# Reshaping a minibinder for ribosomal protein bS6

The target was bS6 from Alphaproteobacteria, a protein of the small ribosomal subunit. The site was a face of its β-sheet and an adjoining loop, where hydrophobic side chains lay among charged ones.

Target sequence: MNKFEAVLLLSPDISSTLLKKEIDAFLGIISSNEGKIINEEDWGLRDLSYKIANHKKAFYQFFQIELIGSKIQVIKKSLSQNDKILRHLFVKVEDHQELPTKLQNEKK

Starting 68-residue minibinder: GEDEDEDFGISFEEIREAAEEFEKELPKVNSPAFKNAYKELKSAVNEGDEELAREYLAVVRDMYEYLR

Predicted structure:
Amino acid sequence: MNKFEAVLLLSPDISSTLLKKEIDAFLGIISSNEGKIINEEDWGLRDLSYKIANHKKAFYQFFQIELIGSKIQVIKKSLSQNDKILRHLFVKVEDHQELPTKLQNEKK
Amino acid sequence: GEDEDEDFGISFEEIREAAEEFEKELPKVNSPAFKNAYKELKSAVNEGDEELAREYLAVVRDMYEYLR
Repeated sequence: MNKFEAVLLLSPDISSTLLKKEIDAFLGIISSNEGKIINEEDWGLRDLSYKIANHKKAFYQFFQIELIGSKIQVIKKSLSQNDKILRHLFVKVEDHQELPTKLQNEKK
Repeated sequence: GEDEDEDFGISFEEIREAAEEFEKELPKVNSPAFKNAYKELKSAVNEGDEELAREYLAVVRDMYEYLR
């Protein structure tokens, strides 16, 4: 089992209900490949500096997961077939960072 | 009418220069996900894939703004 961070960029055109379903589907892909979901963070709907897949915005979703390393390619292939997932990024890490990594930029 | 779809955002040379600027920012952001996005940007630049490089520059820039 190797530790990974994953970031998904999802289509801005989906409702919050569909966004939840897409996230659940991703988690299901991880689980069905004998992976483990450690934590997740919602980074929200963000303006893109440049268009990605012809979109000016994207939902950013951050995940801490554990996978058998050979499963990464199968998972990436499944994600590439989903047109609601604009991009996916995976990086192997030695340790999962403390959460929340979400920075609250609101001032009170 | 005419629209904004004809612009490329920035040129490939400008993308490469921006990547060099973000290389200087790598030590300032202690995030494996950010460092990985930068690696993808650099790979796309090295391969000469302008469209992919532009997209990863957006990801790198957006992540930098969120994480810093």

Nothing was measured in a lab: every structure and outcome here is a computed prediction.

The binder's second helix lay near target Glu5 and Val91, while its third ran from target Tyr50 to Trp43. Each mutant was made from the running best and compared with it. Substitutions were always in the binder, and the partners they touched belong to the target.

## Alanine 58 to threonine, arginine 68 to lysine

Ala58, in the third helix, rested against target Tyr50 and Ile52, while terminal Arg68 had no steady partner. Predicted binding was unchanged, and neither substitution was kept. Thr58 touched Leu48 instead, but binder Leu57 and Asp62 lost contacts, perhaps cancelling any gain.

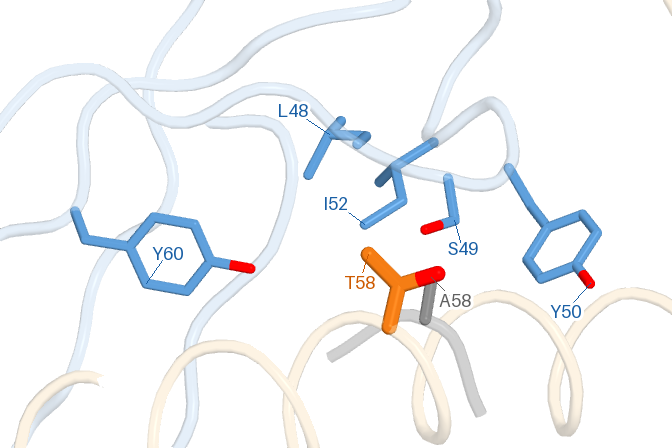
Alanine 58 (gray) to threonine (orange), with target residues including Leu48, Tyr50 and Ile52 in blue. The close-ups each come from a single predicted structure, whose polar contacts are dashed; the text follows the consensus of the predictions, so the two can differ.

## Tyrosine 66 to valine

Late in the third helix, Tyr66 lay against target Trp43, Arg46 and Lys102. The mutant ranked lower and could not be placed reliably. Valine was probably too short to replace the ring.

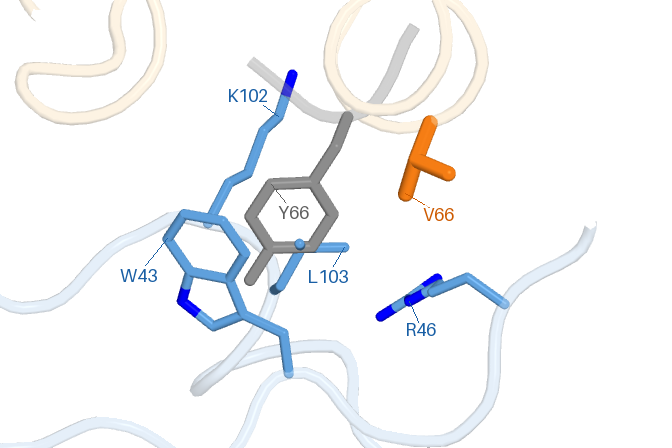
Tyrosine 66 to valine, near target Trp43, Arg46 and Lys102.

## Valine 59 to isoleucine

Val59, in the third helix, only grazed target Leu9, Ile52, Tyr60 and Leu89. Computed binding went up, making this the running best. Ile59 settled against Leu9 and Ile52, its extra carbon apparently filling a hydrophobic gap.

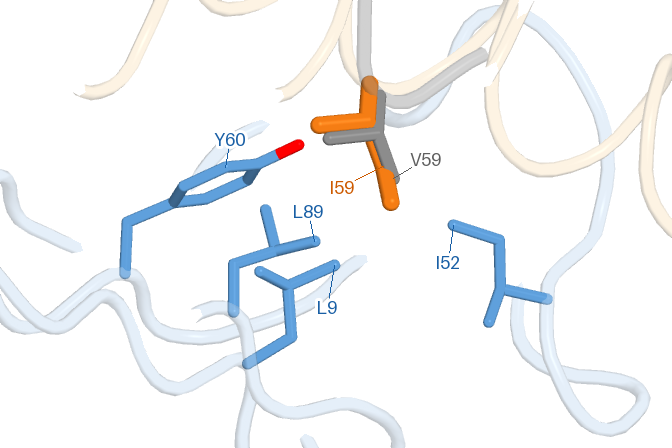
Valine 59 to isoleucine, among target Leu9, Ile52, Tyr60 and Leu89.

## Asparagine 30 to threonine, aspartate 62 to glutamine

The backbone of loop residue Asn30 hydrogen-bonded to target Gln97. Asp62, in the third helix, touched Leu48 and hydrogen-bonded to Ser49 and Tyr60. Predicted binding was far weaker, with no dependable bound structure. Disturbing those bonds may explain it, though either substitution could be responsible.

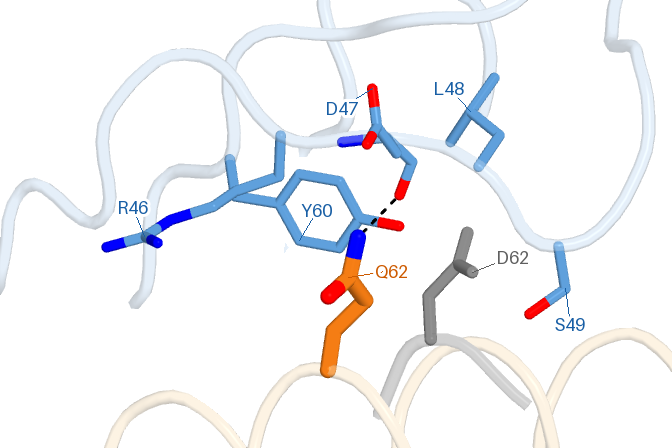
Aspartate 62 to glutamine, near target Leu48, Ser49 and Tyr60.

## Alanine 58 to leucine

Ala58 now sat against target Ser49 and Tyr50. This mutant ranked far lower, and its placement was uncertain. Leucine probably needed more room than the target's loop allowed.

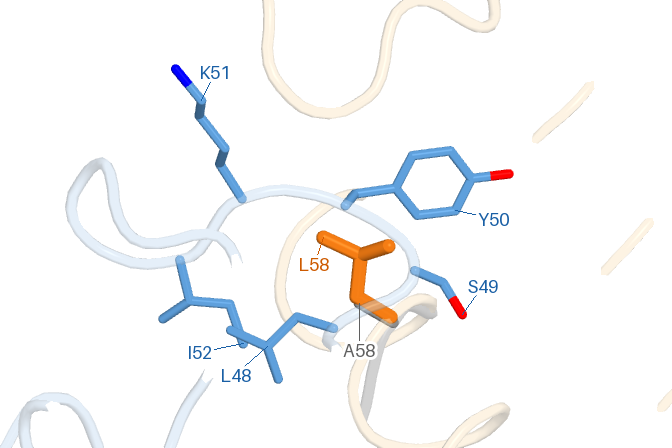
Alanine 58 to leucine, overlaid on the earlier pose beside target Ser49 and Tyr50.

## Glutamate 6 to tyrosine

Glu6, in the binder's opening loop, touched target Lys51. Computed binding held level, and the running best stayed. Tyr6 found no lasting partner, suggesting that the lysine contact mattered little.

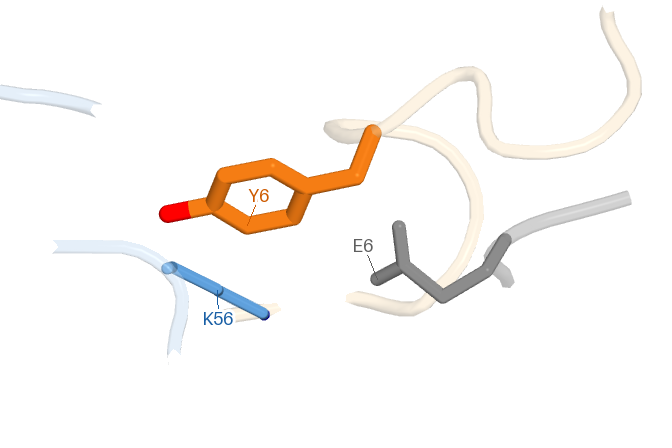
Glutamate 6 to tyrosine near target Lys56, with the old binder overlaid on the new pose.

## Asparagine 36 to glutamine, glutamate 65 to aspartate

Asn36, in the second helix, touched target Val91 and hydrogen-bonded to the Phe90 backbone. Glu65, in the third, had no stable contact. Predicted binding improved, and both substitutions were kept.

Gln36 held on to Val91 but lost the hydrogen bond, Asp65 formed a salt bridge with Arg46, and binder Arg61 gained contact with Ser49. The charge pairing may have helped, but neither substitution was tested alone.

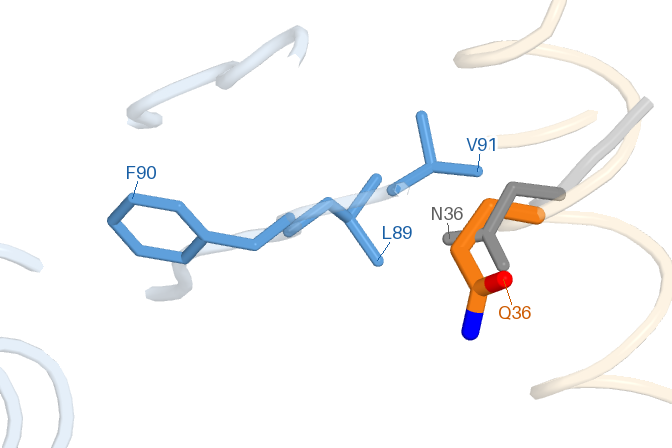
Asparagine 36 to glutamine, beside target Leu89, Phe90 and Val91.

## Alanine 58 to proline

Ala58 still leaned on target Ser49 and Tyr50. Computed binding fell sharply. Pro58 touched Tyr50 and Ile52, while binder Arg54 lost Tyr50 and Glu55 lost Ile52. Proline lacks the backbone hydrogen that a helix uses, so it probably distorted this stretch.

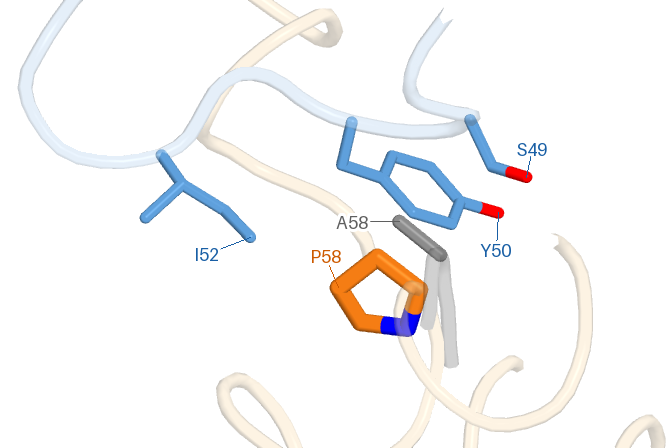
Alanine 58 to proline, beside target Ser49, Tyr50 and Ile52.

## Alanine 58 to glycine, aspartate 62 to histidine

Both original residues met target Ser49, with Ala58 also on Tyr50 and Asp62 on Leu48 and Tyr60. The mutant ranked far lower and had no trustworthy pose. Glycine may have loosened the helix, or histidine may have crowded the site.

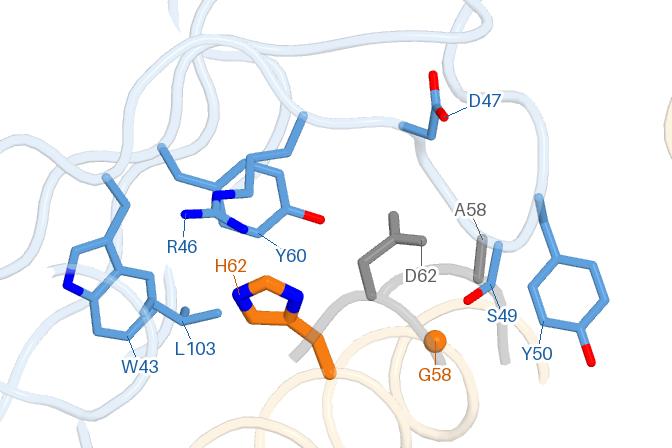
Alanine 58 to glycine and aspartate 62 to histidine, near target Ser49, Tyr50 and Tyr60.

## Asparagine 30 to histidine, glutamine 36 to isoleucine

Asn30 only brushed target Gln97, and Gln36 rested on Val91. Predicted binding was reduced. Ile36 kept Val91, the His30 backbone hydrogen-bonded to Asn105, and binder Leu67 reached Thr101, so the contacts do not explain the decline.

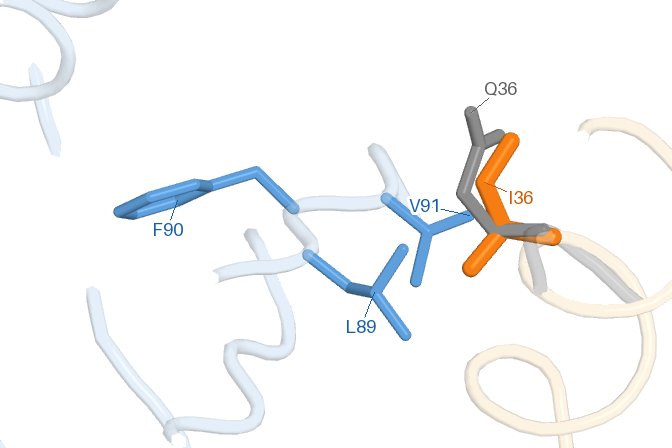
Glutamine 36 to isoleucine, beside target Leu89, Phe90 and Val91.

## Aspartate 3 to glutamate, proline 32 to lysine

Asp3, in the opening loop, grazed target Lys56. Pro32, in the second helix, contacted Glu5, Val91 and Val93. The mutant ranked about the same and was not kept. Glu3 had no steady partner, and Lys32 retained both valines but lost Glu5. New contacts from binder Asn30 and Leu67 may have compensated.

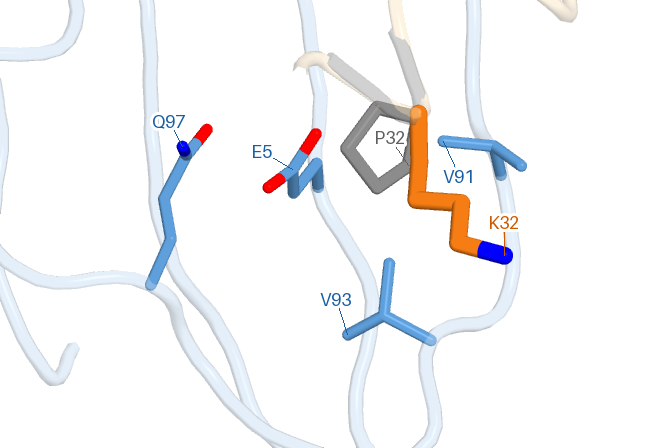
Proline 32 to lysine, near target Glu5, Val91 and Val93.

## Aspartate 3 to histidine, alanine 37 to proline

Asp3 lay just within reach of target Lys56, as Ala37 did of Leu89. Computed binding dropped steeply, leaving no reliable pose. A proline inside the second helix is the likelier cause, though it was not tested separately.

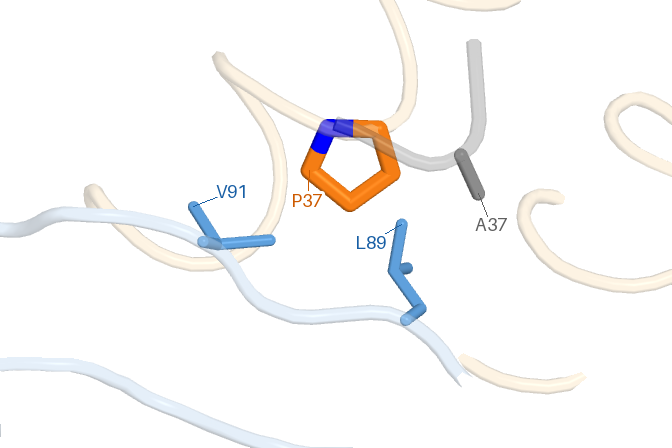
Alanine 37 to proline, near target Leu89 and Val91.

## Alanine 33 to isoleucine, arginine 68 to glutamine

Ala33, in the second helix, made only a backbone hydrogen bond to target Glu5, and Arg68 had no lasting contact. Predicted binding was stronger, and the mutant became the running best.

Ile33 kept that bond and nestled among Glu5, Ala6, Val7, Phe62, Leu89, Phe90 and Val91, whereas Gln68 merely brushed Asn105. Binder Asn30 also gained hydrogen bonds to Gln97, and Met63 met Val7. Covering this largely hydrophobic patch plausibly drove the gain, although the paired substitutions leave that unproven.

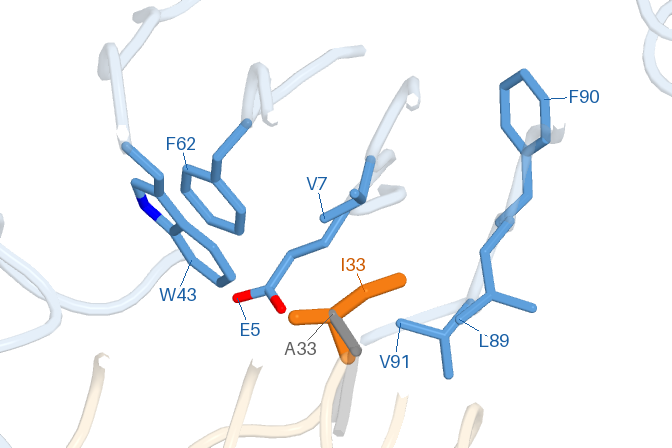
Alanine 33 to isoleucine, among target Glu5, Val7, Phe62, Leu89 and Val91.

## Glutamate 6 to lysine, aspartate 65 to alanine

Glu6 had no steady partner by now, while Asp65 paired with target Arg46. Predicted binding was unchanged, so the running best stood. Lys6 grazed Tyr50 and Ala65 hardly reached Arg46, suggesting that the salt bridge was dispensable here.

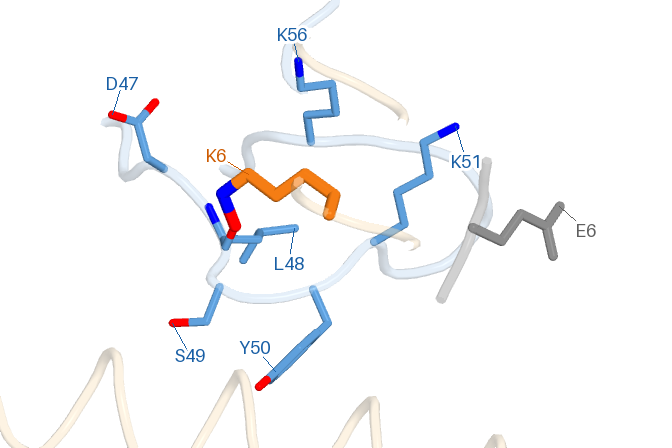
Glutamate 6 to lysine near target Tyr50 and Lys51, with the old binder overlaid on the new pose.

## Arginine 61 to isoleucine, aspartate 62 to valine

In the third helix, Arg61 touched target Ser49 and hydrogen-bonded to Tyr50. Asp62 touched Leu48 and bonded to Ser49 and Tyr60. The mutant ranked higher, and both substitutions were carried forward.

Ile61 only skimmed Ser49 and Tyr50, while Val62 pressed against Arg46 and Tyr60. Burying a charge means stripping away its water, so the lost hydrogen bonds may not have repaid that cost. Removing the charge at 62 was no guarantee, however: the larger, polar glutamine and histidine had both appeared in mutants that ranked far lower.

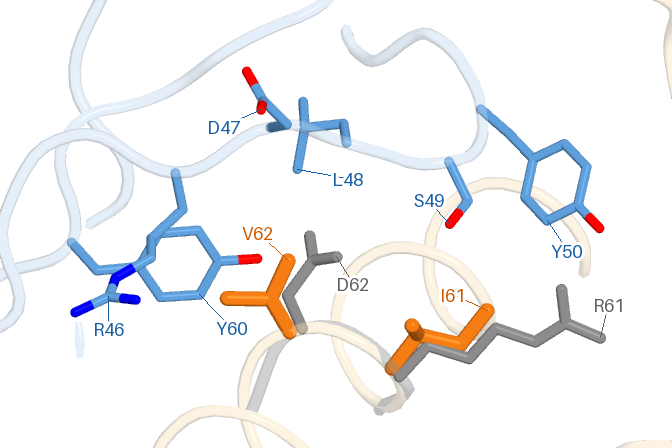
Arginine 61 to isoleucine and aspartate 62 to valine, near target Arg46, Ser49, Tyr50 and Tyr60.

## Aspartate 5 to leucine, lysine 39 to glutamate

Neither Asp5 in the opening loop nor Lys39 in the second helix steadily touched the target. Computed binding went down. The replacements made no stable contacts either, leaving the cause unclear, though Glu39 may have added repulsion within an already acidic binder.

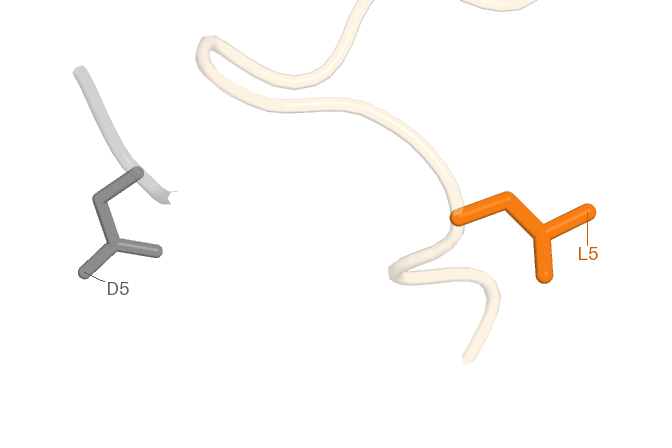
Aspartate 5 to leucine, with the old binder overlaid on the new pose and no target residue close enough to draw.

## Leucine 57 to methionine

Leu57, in the third helix, lay against target Tyr50. Predicted binding was much weaker. Met57 still touched Tyr50, so the contacts offer no explanation. Perhaps branched leucine fitted the ring, or supported the binder's fold, better than flexible methionine.

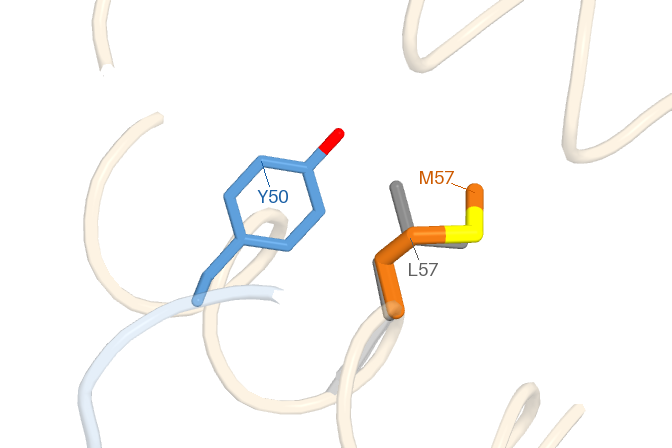
Leucine 57 to methionine, beside target Tyr50.

## Asparagine 30 to aspartate, leucine 41 to phenylalanine

Asn30 lightly touched target Gln97, and Leu41, in the second helix, had no regular target partner. The mutant ranked far lower. Neither new residue steadily engaged the target, so the effect may have been indirect, such as phenylalanine crowding the binder's own helices.

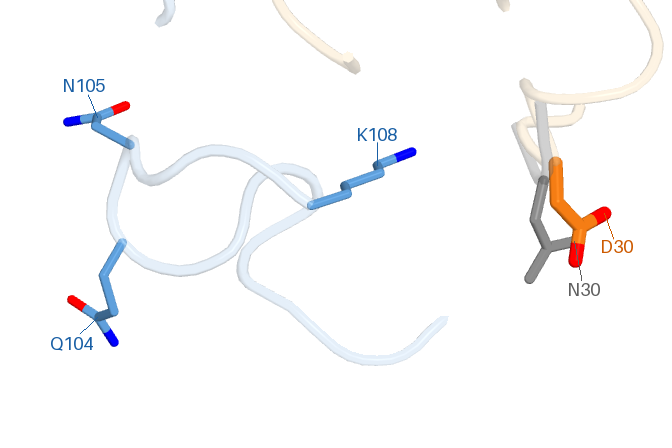
Asparagine 30 to aspartate, with target Gln104, Asn105 and Lys108.

## Asparagine 30 to serine, glutamine 36 to tryptophan

Asn30 again grazed target Gln97, while Gln36 sat on Val91. Predicted binding was reduced. Ser30 had no steady partner, and Trp36 contacted Leu89 and Val91 and hydrogen-bonded to the Phe90 backbone. Binder Ile33 lost Ala6, hinting that the bulky ring disturbed its neighbour's fit.

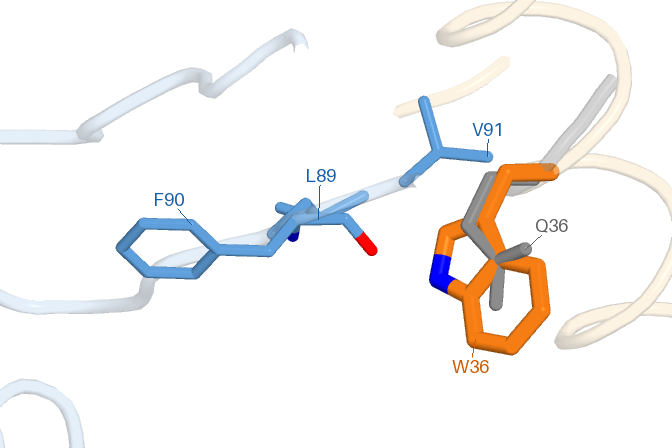
Glutamine 36 to tryptophan, beside target Leu89, Phe90 and Val91.

## The final design and what bS6 wants

The overall best was the mutant that introduced Ile61 and Val62, having inherited Ile33, Gln36, Ile59, Asp65 and Gln68. It ranked far higher than the start, with a confidently predicted interface.

Final sequence: GEDEDEDFGISFEEIREAAEEFEKELPKVNSPIFKQAYKELKSAVNEGDEELAREYLAIVIVMYDYLQ

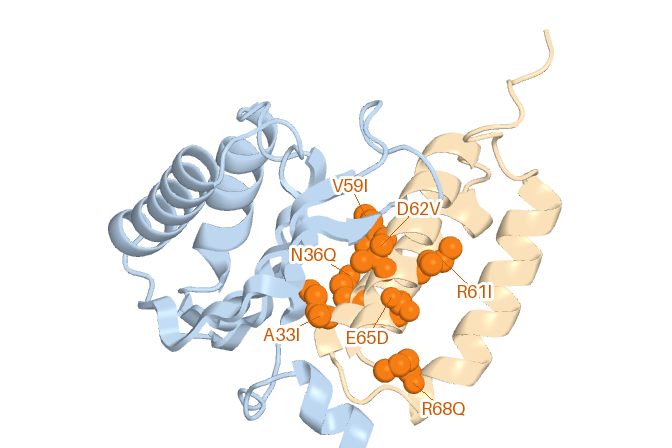
The final complex, with the target pale blue, the binder pale orange and side chains that differ from the start as orange spheres.

The predictions favor two intact helices presenting closely fitted hydrophobic side chains. On the binder, that means isoleucine at 33 for the target patch around Val7, Phe62 and Leu89, isoleucine at 59 for Leu9 and Ile52, and compact valine at 62 beside Tyr60. Of these, only the gain at 59 was isolated.

They also favor keeping binder Leu57 and a small residue such as alanine at 58 against target Tyr50, and the ring of Tyr66 against Trp43, alongside binder Met63 and Leu67. Binder Glu55 supplies a salt bridge to Arg87, and Gln36 covers Val91. Binder positions 6, 32, 65 and 68 appear more forgiving.

The predictions argue against proline within the helices, leucine at 58, methionine at 57 and shrinking Tyr66 to valine. Paired substitutions add more tentative warnings against replacing Asn30, putting large hydrophobic residues at 36, or putting larger polar ones at 62.